# Designing a minibinder against an Anaerostipes HPt domain

Our target is an HPt domain-containing protein from Anaerostipes, with this sequence: MNLEDFYRGRGEDYPVIIGRFMGNENLLKKFVKNFPDDPTYGRLCEAMEAKDWPQVEMSAHTLKGVAANLSFSKLFQASADLVSVIREQETEKADGLFSEVQKAYKEVVQGISGLD

We begin from this 94-residue minibinder: GEEEIEEAFAFMRMLMGQVYDPDEEDYKTLAYLFRVYREDRRRRREVAERLLRILARLEARVARFAERNPELRRRALARIREVRRLLRWLRERS

Folding the sequences together gives this model.
């Protein structure tokens, strides 16, 4: 599966995404393929287990920014929602939103594994 | 080379995503500066100078934001130094 098909299959606007990366598909692919190695998701998981809400906020915010840059829209939205409930001190909602982050993250990683 | 400059732009964009909100001024300015870099060779010295100022602000943000994540801080600051050397080279050749 090539990079354009990967993004189109996810419902993303490939021209916009590739424009962010200077029209350089190899460069975008490098960042996409490296995404599963980014430690932020693991750090978020550890913070959620420890109920370390400041670290949850930081890790979710970082994940949101990476997802925005790489146009992982579902992961972006789930991460943003988690950041919002932590900032609003509605931490009783965090488990459900974290579950959405996990689902979106795993979907992205699975899709990347099929990328050429 | 051109490939190294493109990598530096992508690196700065990705790092900003980790420590800035998407609507912050430096984040928007980066996209504009890459367009100028590609389209007008006569302005590449100006682009390098502006990127160096953005990189300095980004460095300060990384130093503060990543206090709770020293490995991210160390890796980001090391790469920032490499990008700074490249941008200084670009400035002097332009």
């Amino acid at each position: 599966m090539n990079l354009e098909d990967f993004y189109r299959g996810r419902g993303e606007d490939y021209p916009v995404i590739i424009g962010r990366f200077m029209g350089n598909e190899n460069l975008l692919k490098k960042f996409v393929k490296n995404f599963p190695d980014d430690p932020t998701y693991g750090r978020l998981c550890e913070a959620m287990e420890a109920k370390d809400w400041p670290q949850v906020e930081m890790s979710a915010h970082t994940l949101k920014g990476v997802a925005a840059n790489l146009s992982f829209s579902k992961l972006f939205q789930a991460s943003a929602d988690l950041v919002s409930v932590i900032r609003e001190q509605e931490t009783e909602k965090a488990d459900g939103l974290f579950s959405e982050v996990q689902k979106a993250y795993k979907e992205v990683v699975q899709g990347i594994s099929g990328l050429d | 080379g051109e490939e190294e400059i493109e990598e530096a732009f992508a690196f700065m964009r990705m790092l900003m995503g980790q420590v800035y909100d998407p609507d912050e001024e430096d984040y928007k300015t980066l996209a504009y500066l890459f367009r100028v870099y590609r389209e007008d060779r006569r302005r590449r010295r100006e682009v390098a100078e502006r990127l160096l100022r953005i990189l300095a602000r980004l460095e300060a943000r990384v130093a503060r934001f990543a206090e709770r994540n020293p490995e991210l801080r160390r890796r980001a600051l090391a790469r920032i130094r490499e990008v700074r050397r490249l941008l200084r080279w670009l400035r002097e050749r332009s």

The site is mostly helical. On one side, the target offers a nonpolar patch of Phe21, Met22, Leu27 and Phe31, edged by Arg20, Asn24 and Lys30. Beside it runs a helix carrying Met58, His61, Thr62, Gly65, Val66, Asn69 and Leu70. The binder's first helix spans both areas, its second reaches Met22 and Asn69, and its third approaches Met58.

All the structures and effects we discuss come from computer prediction, not from measurement. Each mutant is built on, and compared with, the best design so far, which we call the baseline.

## The central helix and its flanks

We start with tyrosine in place of the binder's Arg38, a second-helix residue that only grazes the target's Met22. The mutant ranks far worse, and the model cannot place it on the target with confidence. So light a contact does not explain the drop.

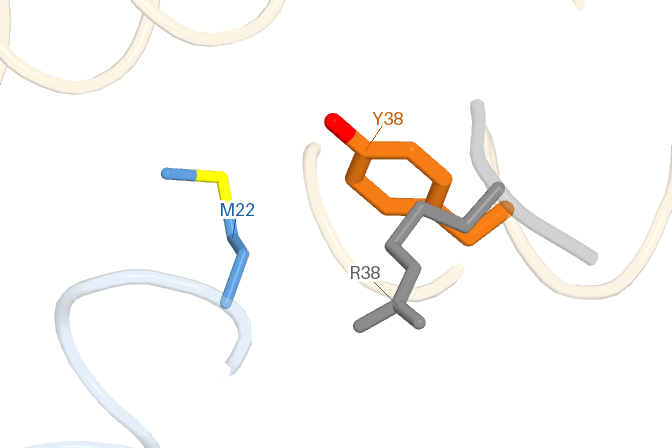
Tyrosine in place of binder Arg38 near target Met22, with the old side chain gray, the new one orange and the target blue. Dashes in these pictures mark polar contacts in a single prediction; some don't hold up in repeat predictions, and the text doesn't count them.

Next come two swaps in the binder's first helix. Alanine goes in place of Glu7, which brushes the target's Leu27 and Lys30, and aspartate in place of Gln18, which rests against its Thr62 and Val66. The pair is computed to be highly unfavorable, leaving no reliable binding mode. A short, charged aspartate may suit those methyl-bearing neighbors poorly, though either swap could be responsible.

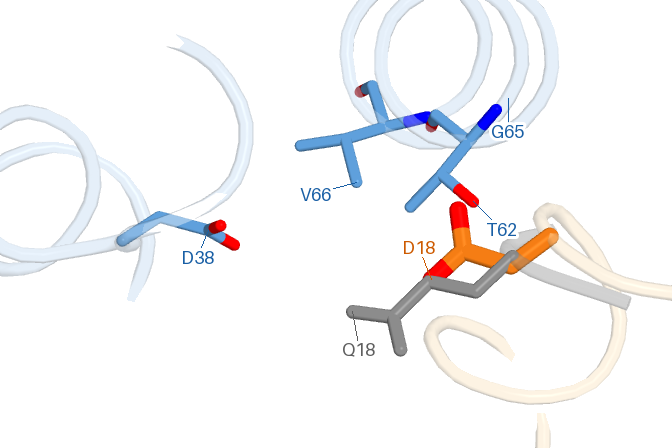
Aspartate in place of binder Gln18, laid onto the earlier design's pose, with target Asp38, Thr62, Gly65 and Val66.

Now take aspartate in place of the binder's Glu7, beside target Leu27 and Lys30, with lysine in place of its Asp21, a loop residue hydrogen-bonded to target His61. This is predicted to impair binding severely, and the placement becomes uncertain. One acid is shortened and the other has its charge reversed, so either could cost a polar interaction.

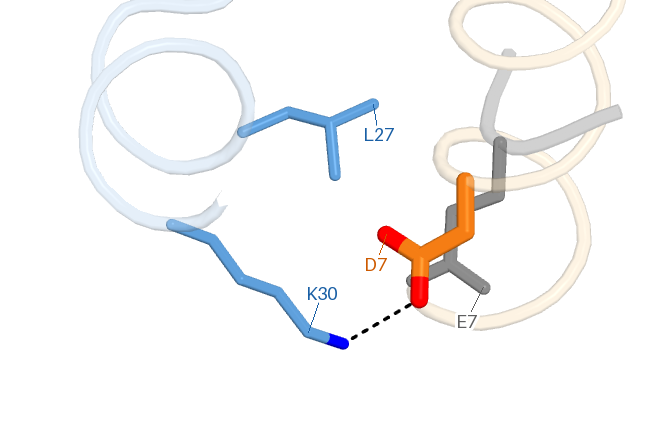
Aspartate in place of binder Glu7, beside target Leu27 and Lys30.

The binder's Met14, on the first helix, nestles among the target's Phe21, Phe31, Asn69 and Leu70. With phenylalanine in its place, the design ranks far worse and has no dependable docked structure. Both side chains are hydrophobic, but a rigid ring probably fits this hollow less easily than flexible methionine.

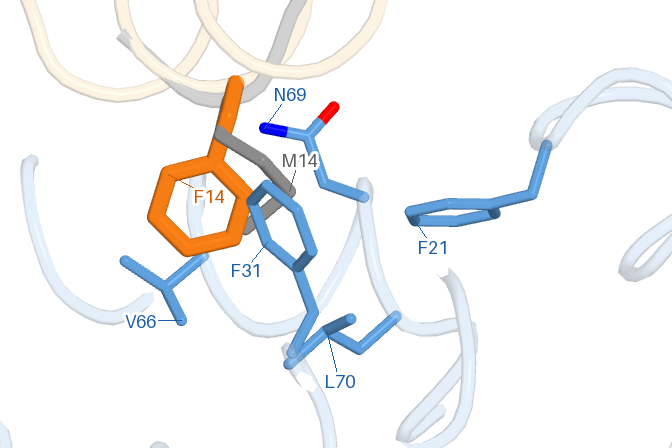
Phenylalanine in place of binder Met14, among target Phe21, Phe31, Val66, Asn69 and Leu70.

Two binder residues that skim the target's Met22 change together: leucine in place of Phe9 on the first helix, and glutamate in place of Arg38. The result is computed to be strongly unfavorable, with no trustworthy arrangement of the complex. Their faint contacts give us little explanation, and we cannot divide the blame.

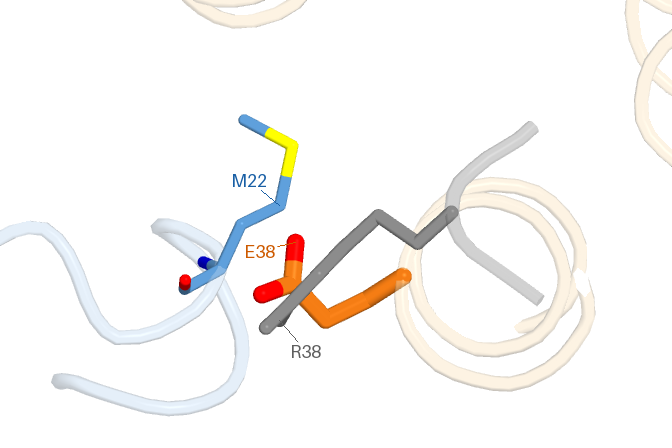
Glutamate in place of binder Arg38, near target Met22.

The binder's Arg13, on the first helix, hydrogen-bonds to the target's Asn69 and lies against its Arg20, despite their like charges. We put isoleucine in place of Arg13, and leucine in place of Gln18, the neighbor of target Thr62 and Val66. The ranking is about level, so the baseline stays. Ile13 retains the Arg20 contact without the hydrogen bonds, Leu18 keeps Thr62, and the binder's Met14 gains a backbone hydrogen bond to target Asn69. Relief from charge repulsion may offset the lost bonds.

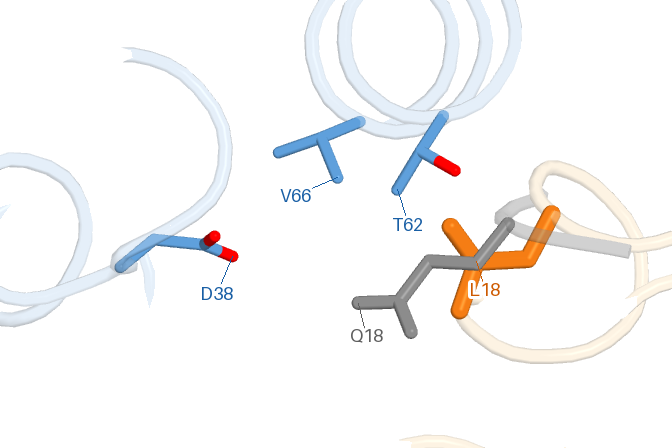
Leucine in place of binder Gln18, with target Asp38, Thr62 and Val66.

On the binder's second helix, Tyr27 also hydrogen-bonds to the target's Asn69. Glutamate in place of Tyr27 is computed to be roughly neutral, and we keep the baseline. Glu27 finds no lasting partner, and the binder's Arg13 loses a hydrogen bond to Asn69 too. The tyrosine's bond therefore seems dispensable.

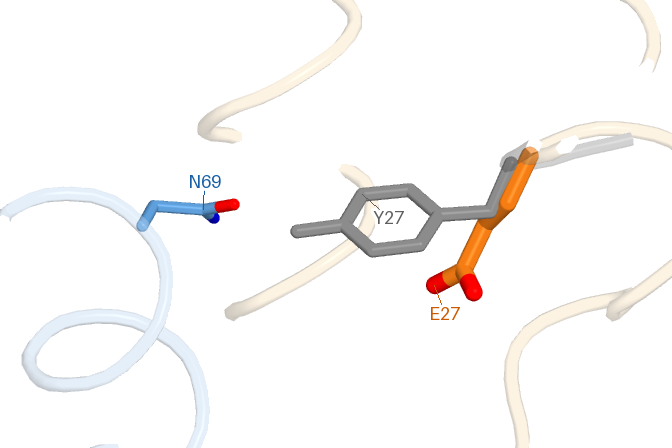
Glutamate in place of binder Tyr27, near target Asn69.

The binder's Gly17, on the first helix, lightly meets the target's His61, Thr62, Gly65, Val66 and Asn69, while its Tyr20, in the following loop, just reaches His61. Alanine in place of Gly17, together with glutamine in place of Tyr20, is predicted to impair binding greatly. No convincing complex emerges. Losing the ring might unsettle the loop, but this mutant cannot separate the swaps.

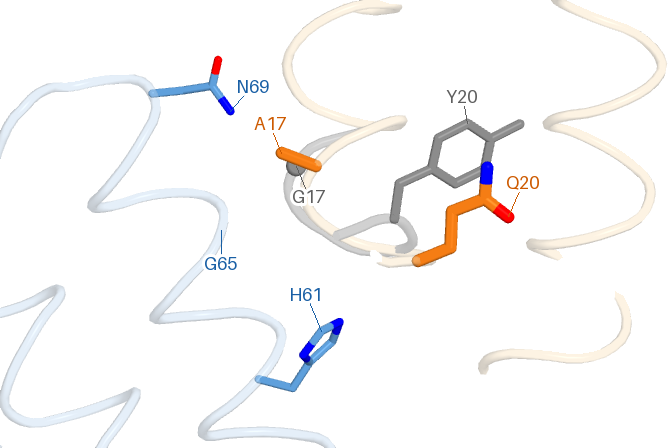
Alanine in place of binder Gly17 and glutamine in place of Tyr20, with target His61, Gly65 and Asn69.

Back in the hollow formed by target Phe21, Phe31, Asn69 and Leu70, we try serine in place of the binder's Met14. It ranks far worse, and its position on the target is unresolved. A small, polar serine would presumably leave this largely nonpolar space unfilled.

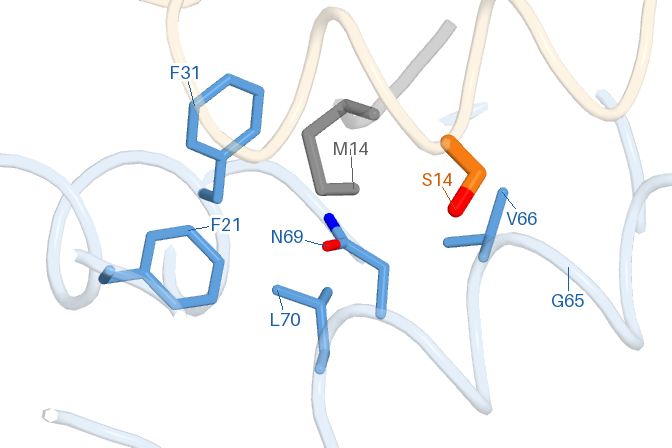
Serine in place of binder Met14, among target Phe21, Phe31, Gly65, Val66, Asn69 and Leu70.

What about glutamine in place of the binder's Phe9, at the fringe of target Met22? The swap is computed to be unfavorable, again without a secure placement. The ring may shield Met22 or support the binder's own fold, though its slight contact establishes neither.

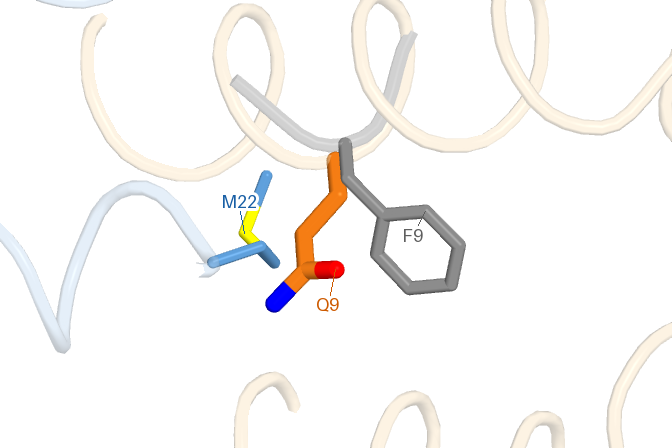
Glutamine in place of binder Phe9, near target Met22.

Here is glutamine in place of the binder's Arg13, which touches target Arg20 and bonds to target Asn69. This mutant ranks far worse, and the model settles on no clear docking. Removing the like charge is evidently not enough. Isoleucine was tolerated alongside Leu18, so nonpolar contact with Arg20, which arginine's long stem also supplies, may be what counts.

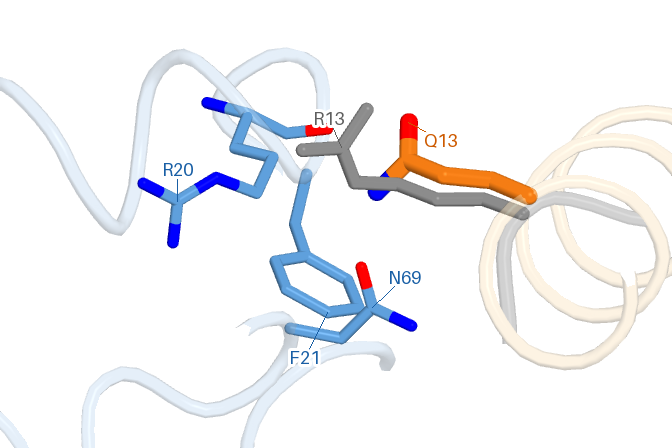
Glutamine in place of binder Arg13, with target Arg20, Phe21 and Asn69.

We now put leucine in place of both the binder's Glu7, near target Leu27 and Lys30, and its Phe34, which leans on target Met22 from the second helix. The combination is predicted to impair binding sharply and yields no credible complex. It removes both an acid near a lysine and a ring against a methionine, and either loss could matter.

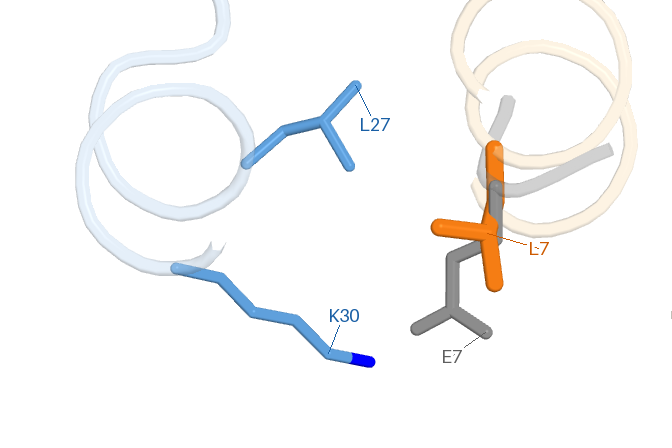
Leucine in place of binder Glu7, beside target Leu27 and Lys30.

The next mutant has leucine in place of the binder's Met14, in its hydrophobic hollow, and methionine in place of Gln18, against target Thr62 and Val66. It ranks worse. Leu14 touches the target's Phe31, Val66 and Asn69 but not Phe21 or Leu70, while Met18 keeps the old contacts and adds a backbone hydrogen bond to His61. Branched leucine may not reach as deeply as methionine, although the second swap clouds that reading.

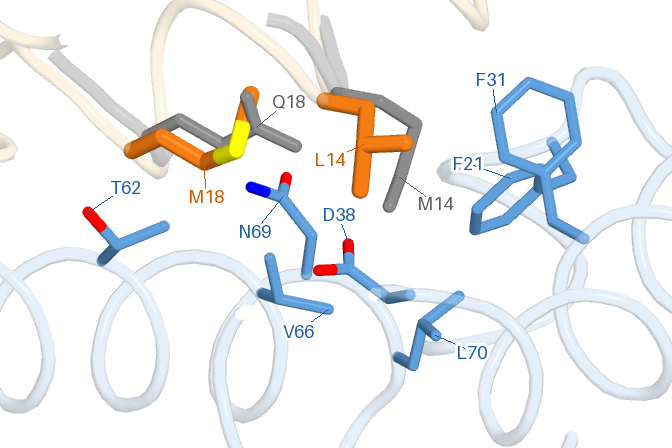
Leucine in place of binder Met14 and methionine in place of Gln18, with target Phe21, Phe31, Thr62, Val66, Asn69 and Leu70.

Alanine in place of the binder's Glu7 now appears alone, at the edge of target Leu27 and Lys30. It is computed to be unfavorable. Ala7 brushes only Leu27, and farther away the binder's Phe65 leaves target Met58 and its Asn69 loses a hydrogen bond to target Arg43. A long acidic side chain near Lys30 may help orient the binder, which would fit the other mutants at this position.

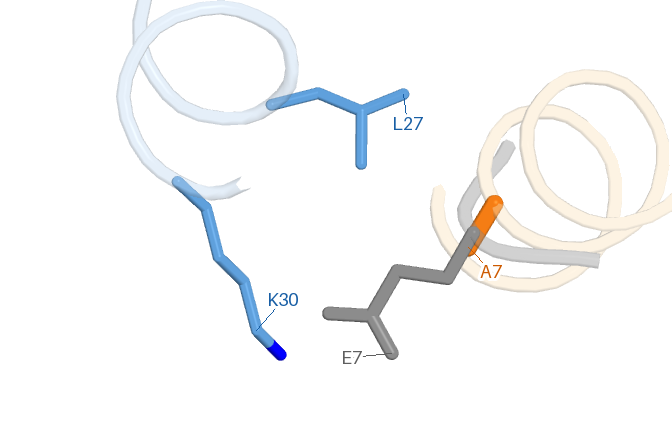
Alanine in place of binder Glu7, beside target Leu27 and Lys30.

## Around the target's Phe31 and Met58

The binder's Phe11, on the first helix, makes only glancing contact with the target's Phe31. Tryptophan in place of Phe11 is predicted to improve binding greatly, and this mutant becomes the baseline. Trp11 sits firmly against Phe31, probably because its larger ring system spans a gap. Other contacts shift too: the binder's Phe65 gains target His61 and its Asn69 gains Met58, while its Met14 loses Phe21 and its Arg68 loses Met58.

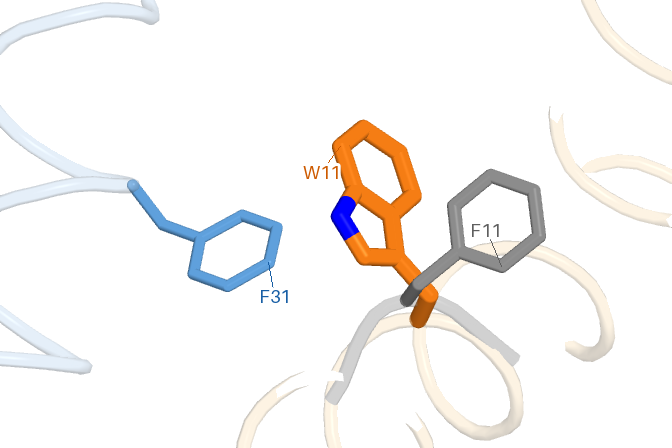
Tryptophan in place of binder Phe11, next to target Phe31.

On the binder's fourth helix, Leu72 now lies against the target's Met58. With tyrosine in place of Leu72, the design ranks better, so we carry this swap forward with Trp11. Tyr72 keeps the contact, and an aromatic face plausibly suits methionine's polarizable sulfur. Elsewhere, the binder's Gln18 gains a backbone hydrogen bond to target His61, and its Asp21 gives up a salt bridge with target Lys64.

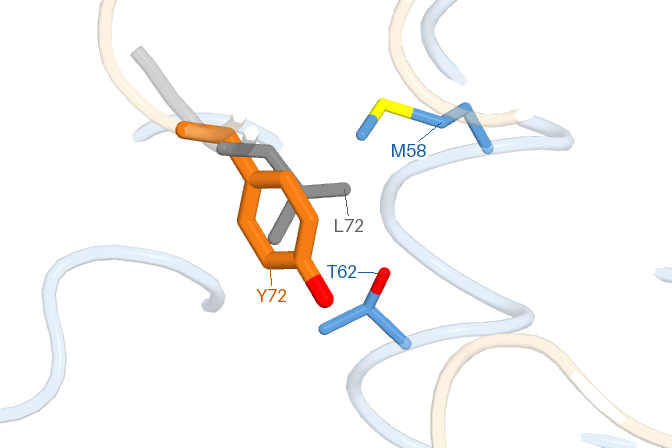
Tyrosine in place of binder Leu72, with target Met58 and Thr62.

On this baseline we revisit phenylalanine in place of the binder's Met14, which now touches target Phe31, Val66, Asn69 and Leu70. The swap is computed to be unfavorable. Phe14 reaches the same residues, but the binder's Ala10 loses target Phe21, and its Arg13 and Tyr27 lose hydrogen bonds to target Asn69. The ring seems to fit only by displacing its neighbors.

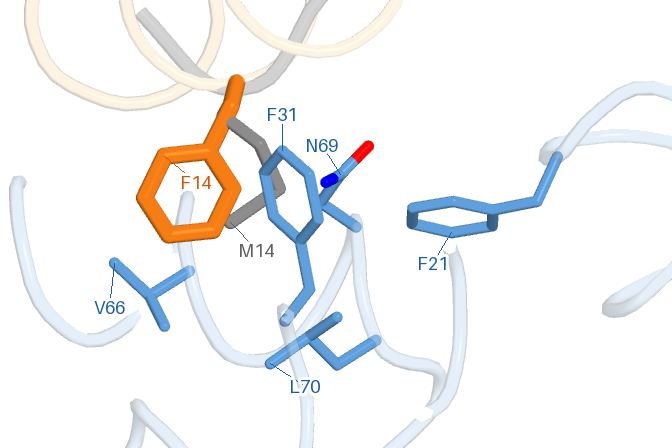
Phenylalanine in place of binder Met14, among target Phe21, Phe31, Val66, Asn69 and Leu70.

## Around the target's Met22 and Gly65

Early in the binder's first helix, Glu6 contacts the target's Met22 and hydrogen-bonds to its Asn24. Further along, Gly17 hovers by target His61, Gly65 and Asn69. Alanine in place of both Glu6 and Gly17 is predicted to improve binding, and the pair joins the baseline.

Ala6 merely skims Met22 and Leu27, while Ala17 settles against Gly65. The binder's Tyr37 and Arg38 close on Met22, and its Arg13 bonds to the backbone of target Arg20, although hydrogen bonds to target Asn69 and the Ala10 contact with Leu27 are lost. Alanine favors helices, and a methyl group may fill the space over Gly65, but neither swap can take sole credit. Ala17 is at least acceptable here, which casts suspicion on Gln20 in the earlier pairing.

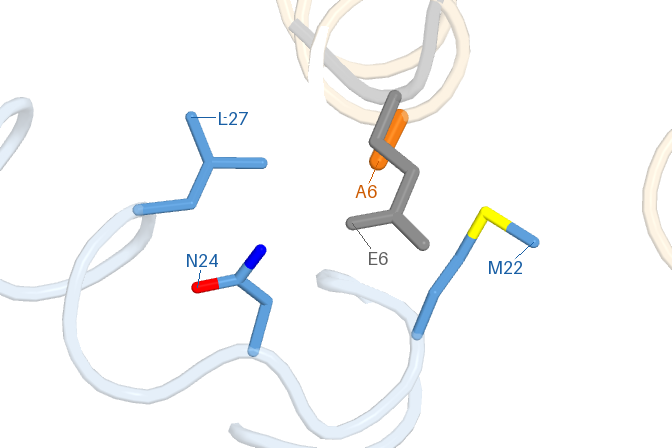
Alanine in place of binder Glu6, with target Met22, Asn24 and Leu27.

The binder's Phe34 has no persistent target contact in this baseline. Alanine in place of Phe34 ranks worse. Ala34 just grazes the target's Met22, and the binder's Tyr37 loses its hold on that residue. The ring may act indirectly, bracing the second helix so that Tyr37 is well placed.

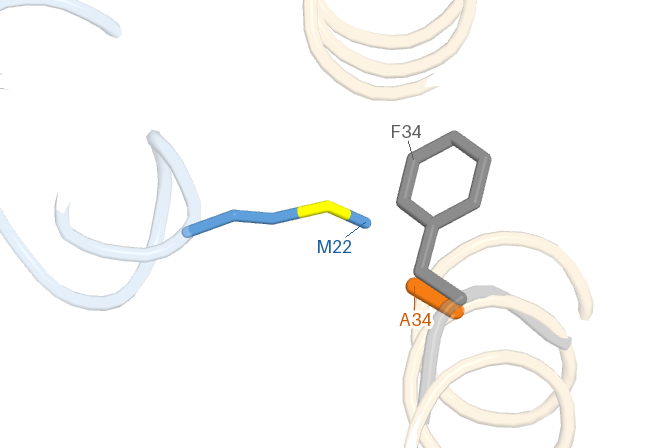
Alanine in place of binder Phe34, near target Met22.

## The complete interface

The best design carries Ala6, Trp11, Ala17 and Tyr72. It ranks far better than the starting binder, and its interface is predicted with confidence.

Its sequence is: GEEEIAEAFAWMRMLMAQVYDPDEEDYKTLAYLFRVYREDRRRRREVAERLLRILARLEARVARFAERNPEYRRRALARIREVRRLLRWLRERS

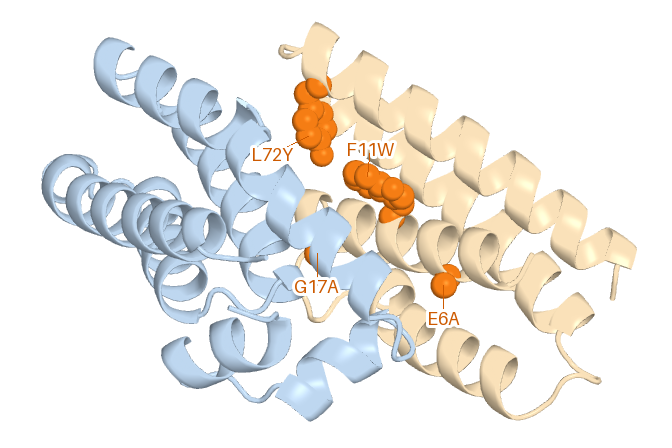
The final complex, with the target pale blue, the binder pale orange and the side chains that differ from the start shown as orange spheres.

So what does this target want? The predictions favor a helix that presents well-fitted nonpolar side chains to the target's Phe21, Phe31, Val66 and Leu70. On the binder, that means a small Ala10, a large aromatic Trp11 and a flexible Met14. Alanine suits position 17, over target Gly65, at least when paired with Ala6. The target's methionines also take aromatic partners: binder Phe65 and Tyr72 for Met58, and Phe9 and Tyr37, joined by Arg38, for Met22.

Around this core, the modelled binder pairs its acids with the target's bases, Glu7 with Lys30 and Asp21 with Lys64 and Arg87. Binder Gln18 covers target Thr62 and Val66, and binder Arg13 lies along target Arg20. At the far edge, the binder's Arg68 and Asn69 meet the target's Asp52 and Gln55, though no swap tests them. The hydrogen bond from binder Tyr27 appears optional.

The predictions argue against a rigid ring or a small polar residue at binder position 14, glutamine at 9 or 13, tyrosine at 38, and trimming Glu7 or Phe34 to alanine. They also favor caution with residues that seem hardly to touch the target, since several of those prove costly to replace.